Interviewer: Which surface does this nanobody cover on its target, aspartate 1-decarboxylase from Gynuella sunshinyii?

The target sequence: MLKAKLHQARVTHSMTDQEGACAIDGNLLDMAGLREYEQVHIYNLESGKRFITYVVRGEEGSNIISVNSADAHKTRVGDRIVICAYGYLKDKDLDGFKPRMLYLNTDNTVSHTSNSIPVKSS

The starting nanobody: QVQLVQSGGGLVQAGGSLRLSCAASVRLSGLSKMGWYRQAPGKQRELVADIYSNGRTVYADSGKGRFTISRDNAKNTVYLQMNRLKPEDTAVYYCHALPSNPFGKGAWGQGTQVTVSS

A model of the two together, with the target as the first chain:
């Protein structure tokens, strides 16, 4: 099940020599309900590349999104990415389950949140 | 600790132009990005433009086509050229920088008033 999404995050750092796979502002992690070291799937909207990594907690209020280590070759600073986290739920827990989706401004502040994806907009 | 010193700004009539400057205390190669934000009275601070270390620029819709961000690496300075100014561009403009270390603290300039009279 999709449990969290950060939509159109901007890569602030892309560093092959830095450990800590994907560092994300801790406030964003908290709003999305993500724990440090959780697995994420990252989709680069600029290149079409995708990769799987884990998150580390960045400083709260920093608005950073840093793609580190080997995956840094798949991004450049200023790229727009989508960060998705998935979880396993028992069938009994599916009722009332909704993902936490953050829609980010160009500076990685939160524009709005949602629990559903619009299929069609006017 | 990165320090940012802003200059430029002031009073200008609608349709006029201003150029804002922001000088960093470190080489721009030590920063991941620099950018300009603005805050009008009673409103939240909003992004105007960013320039990343690789030269990529990003603009907010409010100034797109009228504002240009640029940098001079030799002077450790970032500029915002604002053309065809409108009264709604009236705000305090702030320079911001993120260091190349993703765990380092960002920095803000002191702010400069831009007032556009009709």
């Amino acid at each position: 099940m999709l449990k969290a999404k950060l939509h159109q995050a901007r890569v602030t750092h892309s560093m092959t020599d830095q450990e800590g796979a994907c560092a994300i502002d801790g406030n964003l992690l908290d709003m999305a309900g993500l724990r440090e070291y959780e697995q994420v799937h990252i989709y680069n909207l600029e290149s079409g590349k995708r990769f799987i990594t884990y998150v580390v907690r960045g400083e709260e209020g920093s608005n950073i999104i840093s793609v580190n280590s080997a995956d840094a070759h798949k991004t450049r600073v200023g790229d727009r990415i989508v960060i998705c986290a998935y979880g396993y739920l028992k069938d009994k827990d599916l009722d009332g389950f909704k993902p936490r989706m953050l829609y980010l401004n160009t500076d990685n502040t939160v524009s709005h949140t949602s629990n559903s994806i619009p299929v069609k907009s006017s | 600790q990165v320090q940012l010193v802003q200059s430029g700004g002031g009073l200008v009539q609608a349709g006029g132009s201003l150029r804002l400057s922001c000088a960093a205390s470190v080489r721009l190669s030590g920063l991941s990005k620099m950018g300009w934000y603005r805050q009008a009275p009673g409103k939240q601070r909003e992004l105007v433009a960013d320039i990343y270390s690789n030269g990529r620029t990003v603009y907010a819709d409010s100034g797109k086509g009228r504002f240009t961000i640029s940098r001079d690496n030799a002077k450790n300075t970032v500029y915002l050229q604002m053309n065809r100014l409108k009264p709604e561009d009236t705000a305090v403009y702030y320079c911001h920088a993120l260091p190349s270390n993703p765990f380092g603290k960002g920095a803000w300039g002191q702010g400069t008033q831009v007032t556009v009279s009709s």

Designer: It covers a patch of strands and loops. With each chain numbered sequentially, CDR1 and CDR3 meet the target's Thr12 and His13, CDR2 lies along its Val77, Gly78 and Asp79, and the framework reaches its Thr106 and Asp107. All structures and binding effects here are computed estimates, not measurements.

Interviewer: What happens with methionine in place of the binder's Leu98 and tryptophan in place of Phe103?

Designer: The predicted effect is positive. In CDR3, leucine rests on the target's Thr12, while the longer, flexible methionine also reaches His13 and Ile64. Tryptophan meets Ala23, as phenylalanine does. Broader contact may help, though neither mutation can be credited alone. Both carry forward.

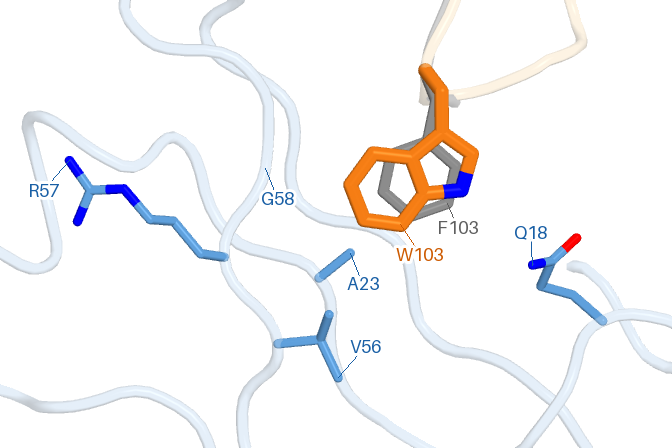
Tryptophan in place of Phe103 near target Ala23 and Val56, with the old side chain gray, the new one orange and target residues blue. The close-ups each come from a single predicted structure, whose polar contacts are dashed; the text goes by what most predictions agree on, which may be fewer bonds.

Interviewer: And lysine in place of the new Met98?

Designer: Predicted affinity is far lower. Methionine's contacts with the target's Thr12, His13 and Ile64 give way to an uncertain placement of the nanobody. Lysine is similarly flexible, but its charge is probably costly to bury beside Ile64.

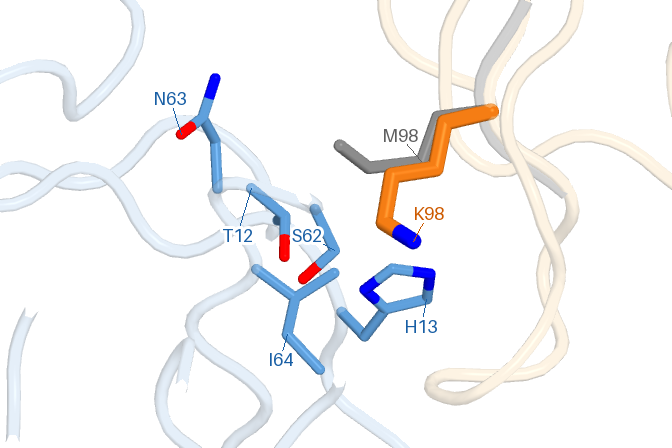
Lysine in place of Met98, overlaid on the earlier pose, with target Thr12, His13 and Ile64.

Interviewer: What about glutamine in place of Ser32, with alanine in place of Ser53?

Designer: The calculation strongly disfavors the pair. Ser32 in CDR1 hydrogen-bonds to the target's Thr12 backbone and lies against His13, while Ser53 in CDR2 only grazes Val77. The variant has no reliable pose. Glutamine may be too long for that short bond, but the effects cannot be separated.

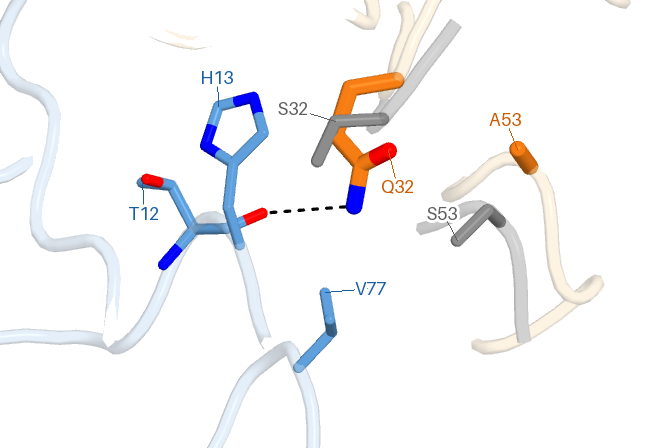
Glutamine in place of Ser32 and alanine in place of Ser53, with target Thr12, His13 and Val77.

Interviewer: How does tyrosine fare in place of Met98?

Designer: It is much less likely to bind, by the model, which cannot settle on a docking position. A rigid ring presumably cannot follow methionine's path among the target's Thr12, His13 and Ile64.

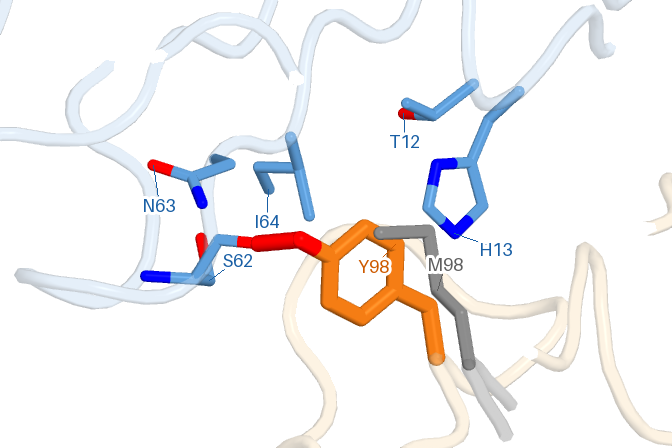
Tyrosine in place of Met98, with target Thr12, His13 and Ile64.

Interviewer: Suppose glutamate goes in place of Ser32.

Designer: That is expected to be a far weaker binder, with no dependable pose. Glutamate is longer and charged, and cannot donate a hydrogen bond as serine's hydroxyl can, so it probably suits the target's Thr12 backbone poorly.

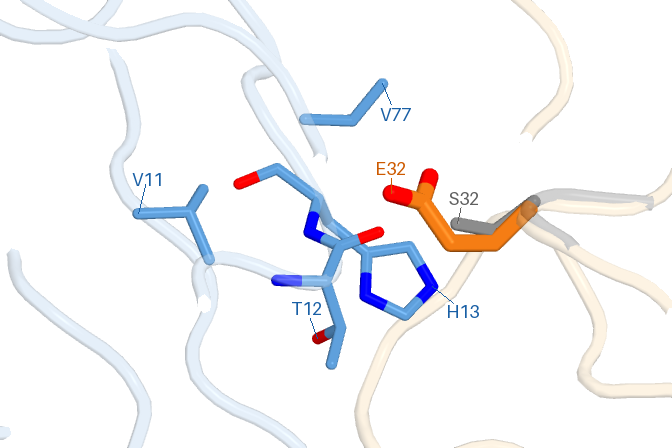
Glutamate in place of Ser32, overlaid on the earlier pose, with target Thr12 and His13.

Interviewer: What does tryptophan do in place of Val58?

Designer: Predicted affinity is higher. Valine at this CDR2 position touches the target's Arg10 and Thr106. Tryptophan gives up Arg10 but both rests on Thr106 and hydrogen-bonds to it, while the binder's Tyr37 gains a hydrogen bond to Asp107. The broad ring may seat this edge better, and it joins the best design so far.

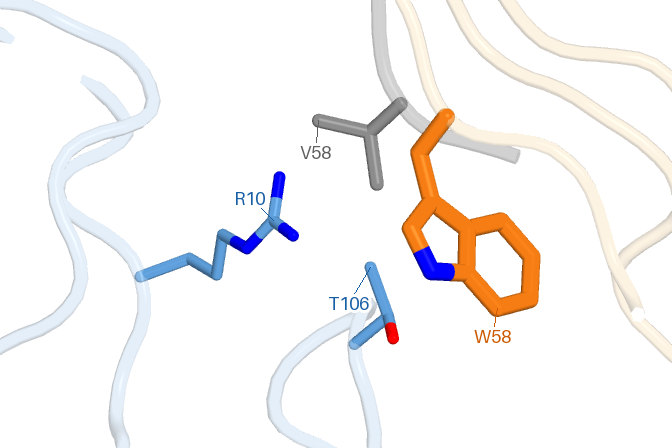
Tryptophan in place of Val58, with target Arg10 and Thr106.

Interviewer: And tyrosine in place of Asn54, together with leucine in place of Trp103?

Designer: The predicted effect is strongly negative. In the best design so far, Asn54 hydrogen-bonds to the target's Val77 backbone, and Trp103 covers Ala23 and Val56. The variant cannot be placed with confidence. Losing a compact polar group or shrinking the ring could each be responsible.

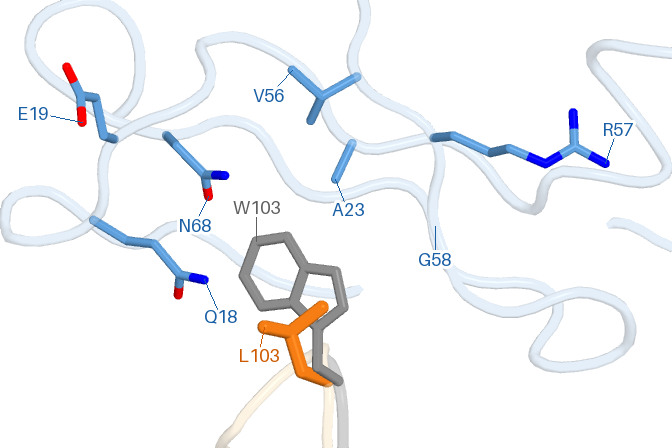
Leucine in place of Trp103, with target residues including Ala23 and Val56.

Interviewer: What of leucine in place of Pro102 and valine in place of Trp103?

Designer: These are heavily disfavored by the calculation, and the pose becomes uncertain. Pro102 sits against the target's His13, Met15 and Ser66, and probably stiffens CDR3. Leucine would loosen that loop, and valine offers Ala23 and Val56 much less surface than tryptophan. Either could matter.

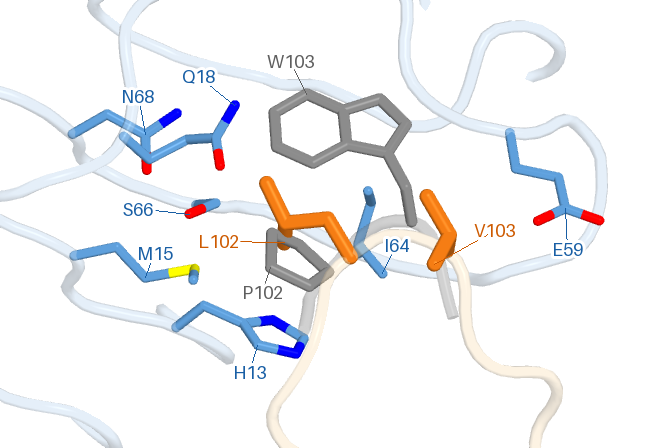
Leucine in place of Pro102 and valine in place of Trp103, with target residues including His13, Met15 and Ser66.

Interviewer: How about histidine in place of Ser32 and tyrosine in place of Trp58?

Designer: By the model, this variant is far less likely to bind, and it finds no convincing position. Histidine may crowd serine's site at the target's Thr12, while tyrosine may not reproduce tryptophan's bond to Thr106. The trial cannot apportion the loss.

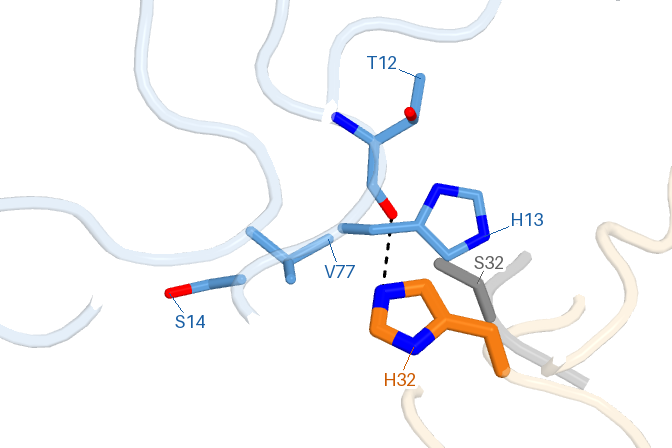
Histidine in place of Ser32, with target Thr12, His13 and Ser14.

Interviewer: What follows from serine in place of the binder's Arg56?

Designer: Predicted affinity is much lower, and no clear pose emerges. This CDR2 arginine forms a salt bridge with the target's Asp79 and a hydrogen bond to the Val77 backbone. Serine removes a like charge near the target's Arg76, but is short and neutral, and the lost attractions apparently count for more.

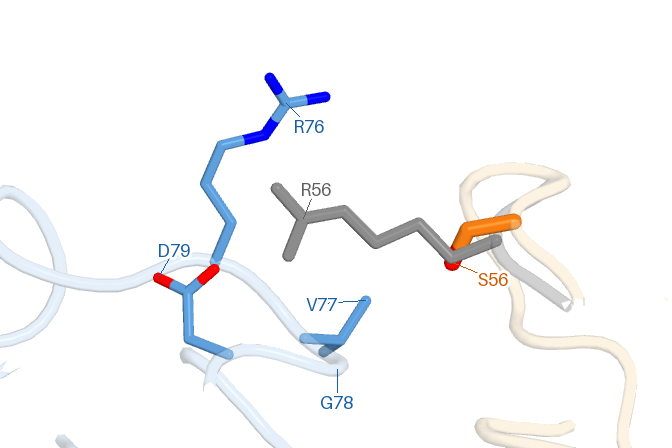
Serine in place of Arg56, overlaid on the earlier pose, with target Arg76, Val77 and Asp79.

Interviewer: And proline in place of Gly104?

Designer: A much weaker binder is expected, without a trustworthy pose. Glycine only brushes the target's Glu59, so contacts explain little. Proline may forbid a backbone shape that CDR3 needs.

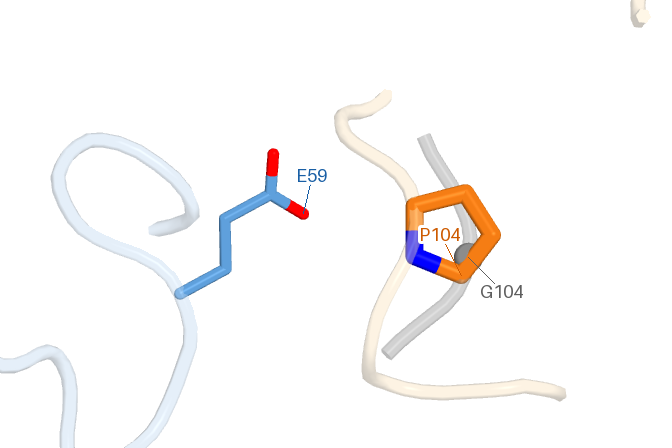
Proline in place of Gly104, with target Glu59.

Interviewer: What about threonine in place of Trp58, with histidine in place of Met98?

Designer: The calculation disfavors this by a wide margin and leaves the docking unresolved. Threonine has little of tryptophan's surface for the target's Thr106, and histidine brings a polar ring where methionine meets Ile64. Both are plausible causes.

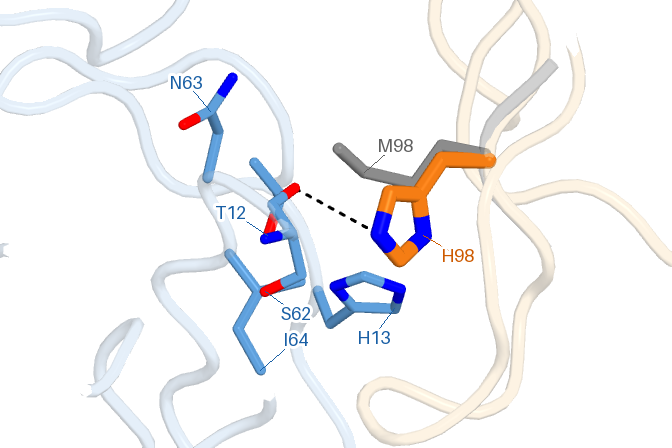
Histidine in place of Met98, with target Thr12, His13 and Ile64.

Interviewer: How does glutamine do in place of Asn101?

Designer: The predicted effect is sharply negative. Both side chains in this CDR3 position make only glancing contact with the target's His13, so the contacts do not explain the result.

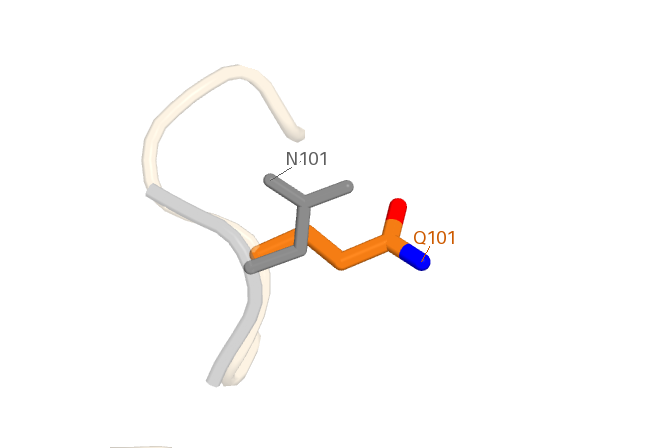
Glutamine in place of Asn101, with no target residue near enough to be drawn.

Interviewer: And asparagine in place of Ser32?

Designer: Predicted affinity is lower. Asparagine keeps serine's bond to the target's Thr12 backbone and its contact with His13, but the binder's Lys33 now lies near the target's Arg10, a like charge. That repulsion or the extra bulk may be the cost, though neither is established.

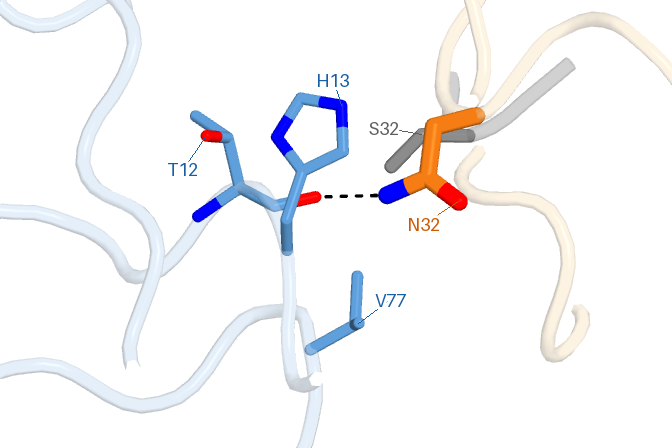
Asparagine in place of Ser32, with target Thr12, His13 and Val77.

Interviewer: What happens with arginine in place of Tyr52 and proline in place of Ser100?

Designer: The model finds binding far less likely and gives no firm placement. Tyr52 in CDR2 lies on the target's Val77 and Gly78, and arginine would put a positive charge near Arg10. Ser100 only skims His13 and Met15, but proline could distort CDR3. Their shares are unknown.

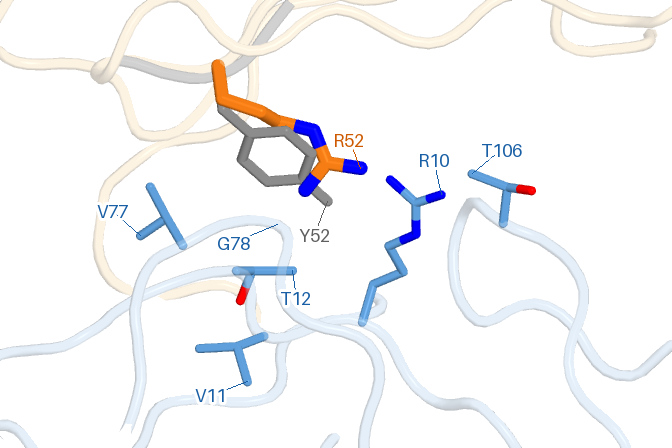
Arginine in place of Tyr52, overlaid on the earlier pose, with target residues including Arg10, Val77 and Gly78.

Interviewer: And phenylalanine in place of Tyr52?

Designer: This is expected to be a stronger binder, and it becomes the best design so far. The ring keeps the target's Val77 and Gly78 and adds Arg10 and Thr12, perhaps settling closer without its hydroxyl. Lys33 approaches Arg10 here too, so that proximity alone need not spoil a design.

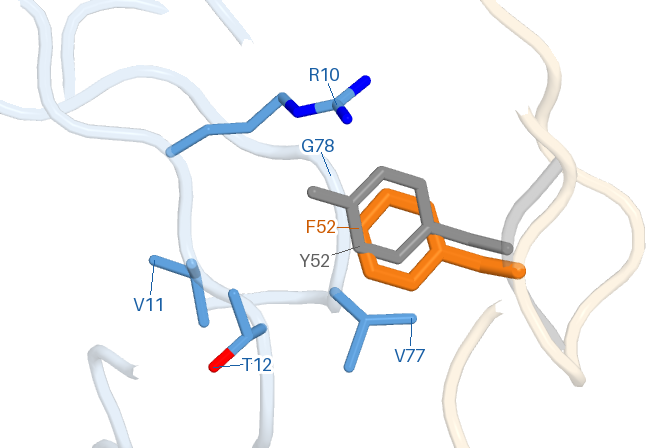
Phenylalanine in place of Tyr52, with target residues including Arg10, Thr12, Val77 and Gly78.

Interviewer: What if valine returns in place of Trp58?

Designer: The calculation disfavors it. Tryptophan now rests on the target's Thr106 without a hydrogen bond, while valine touches both Thr106 and Arg10. The binder's Leu47 gains contact with Asp107 and Lys33 leaves Arg10, but Tyr37 loses its bond to Asp107, and the binder's Asp50 its salt bridge with Arg10. Tryptophan's value may lie in positioning those neighbors.

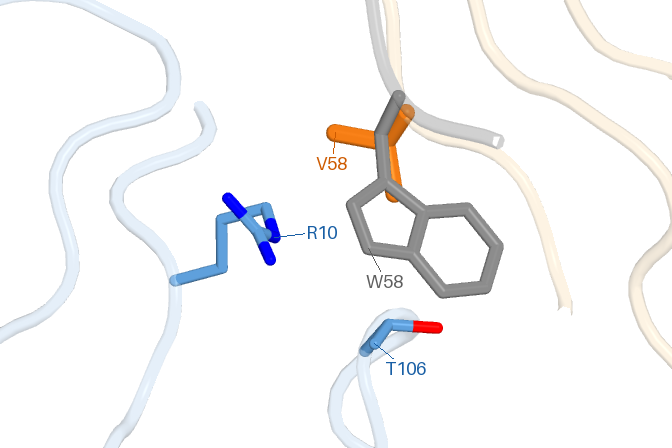
Valine in place of Trp58, with target Arg10 and Thr106.

Interviewer: Which design is best overall?

Designer: The one carrying Phe52, Trp58, Met98 and Trp103. Its predicted affinity is far higher than the starting design's, and its modelled interface is confident.

The final sequence: QVQLVQSGGGLVQAGGSLRLSCAASVRLSGLSKMGWYRQAPGKQRELVADIFSNGRTWYADSGKGRFTISRDNAKNTVYLQMNRLKPEDTAVYYCHAMPSNPWGKGAWGQGTQVTVSS

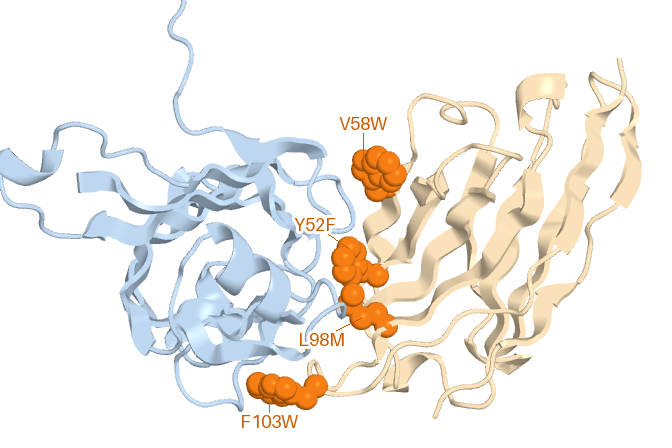
The final complex, with the target pale blue, the binder pale orange and the side chains that differ from the start as orange spheres.

Interviewer: So what does this target want from a binder?

Designer: Around the target's Thr12 and His13, the predictions favor a small hydrogen-bond donor, Ser32, and a flexible, uncharged chain, Met98, reaching Ile64. Pro99 adds a backbone bond to His13, Pro102 covers Met15 and Ser66, and Trp103 lies on Ala23, though those positions are not tested alone.

In CDR2 they favor a nonpolar ring, Phe52, over the target's Val77 and Gly78, a long positive side chain, Arg56, for Asp79, and a broad ring, Trp58, on Thr106. The binder's Asp50 and Tyr37 supply polar partners for Arg10 and Asp107.

They argue against enlarging binder position 32, putting lysine or tyrosine at 98, and shrinking 56 or 58. They also disfavor glutamine at 101 and proline at 104, even though those CDR3 positions hardly meet the target.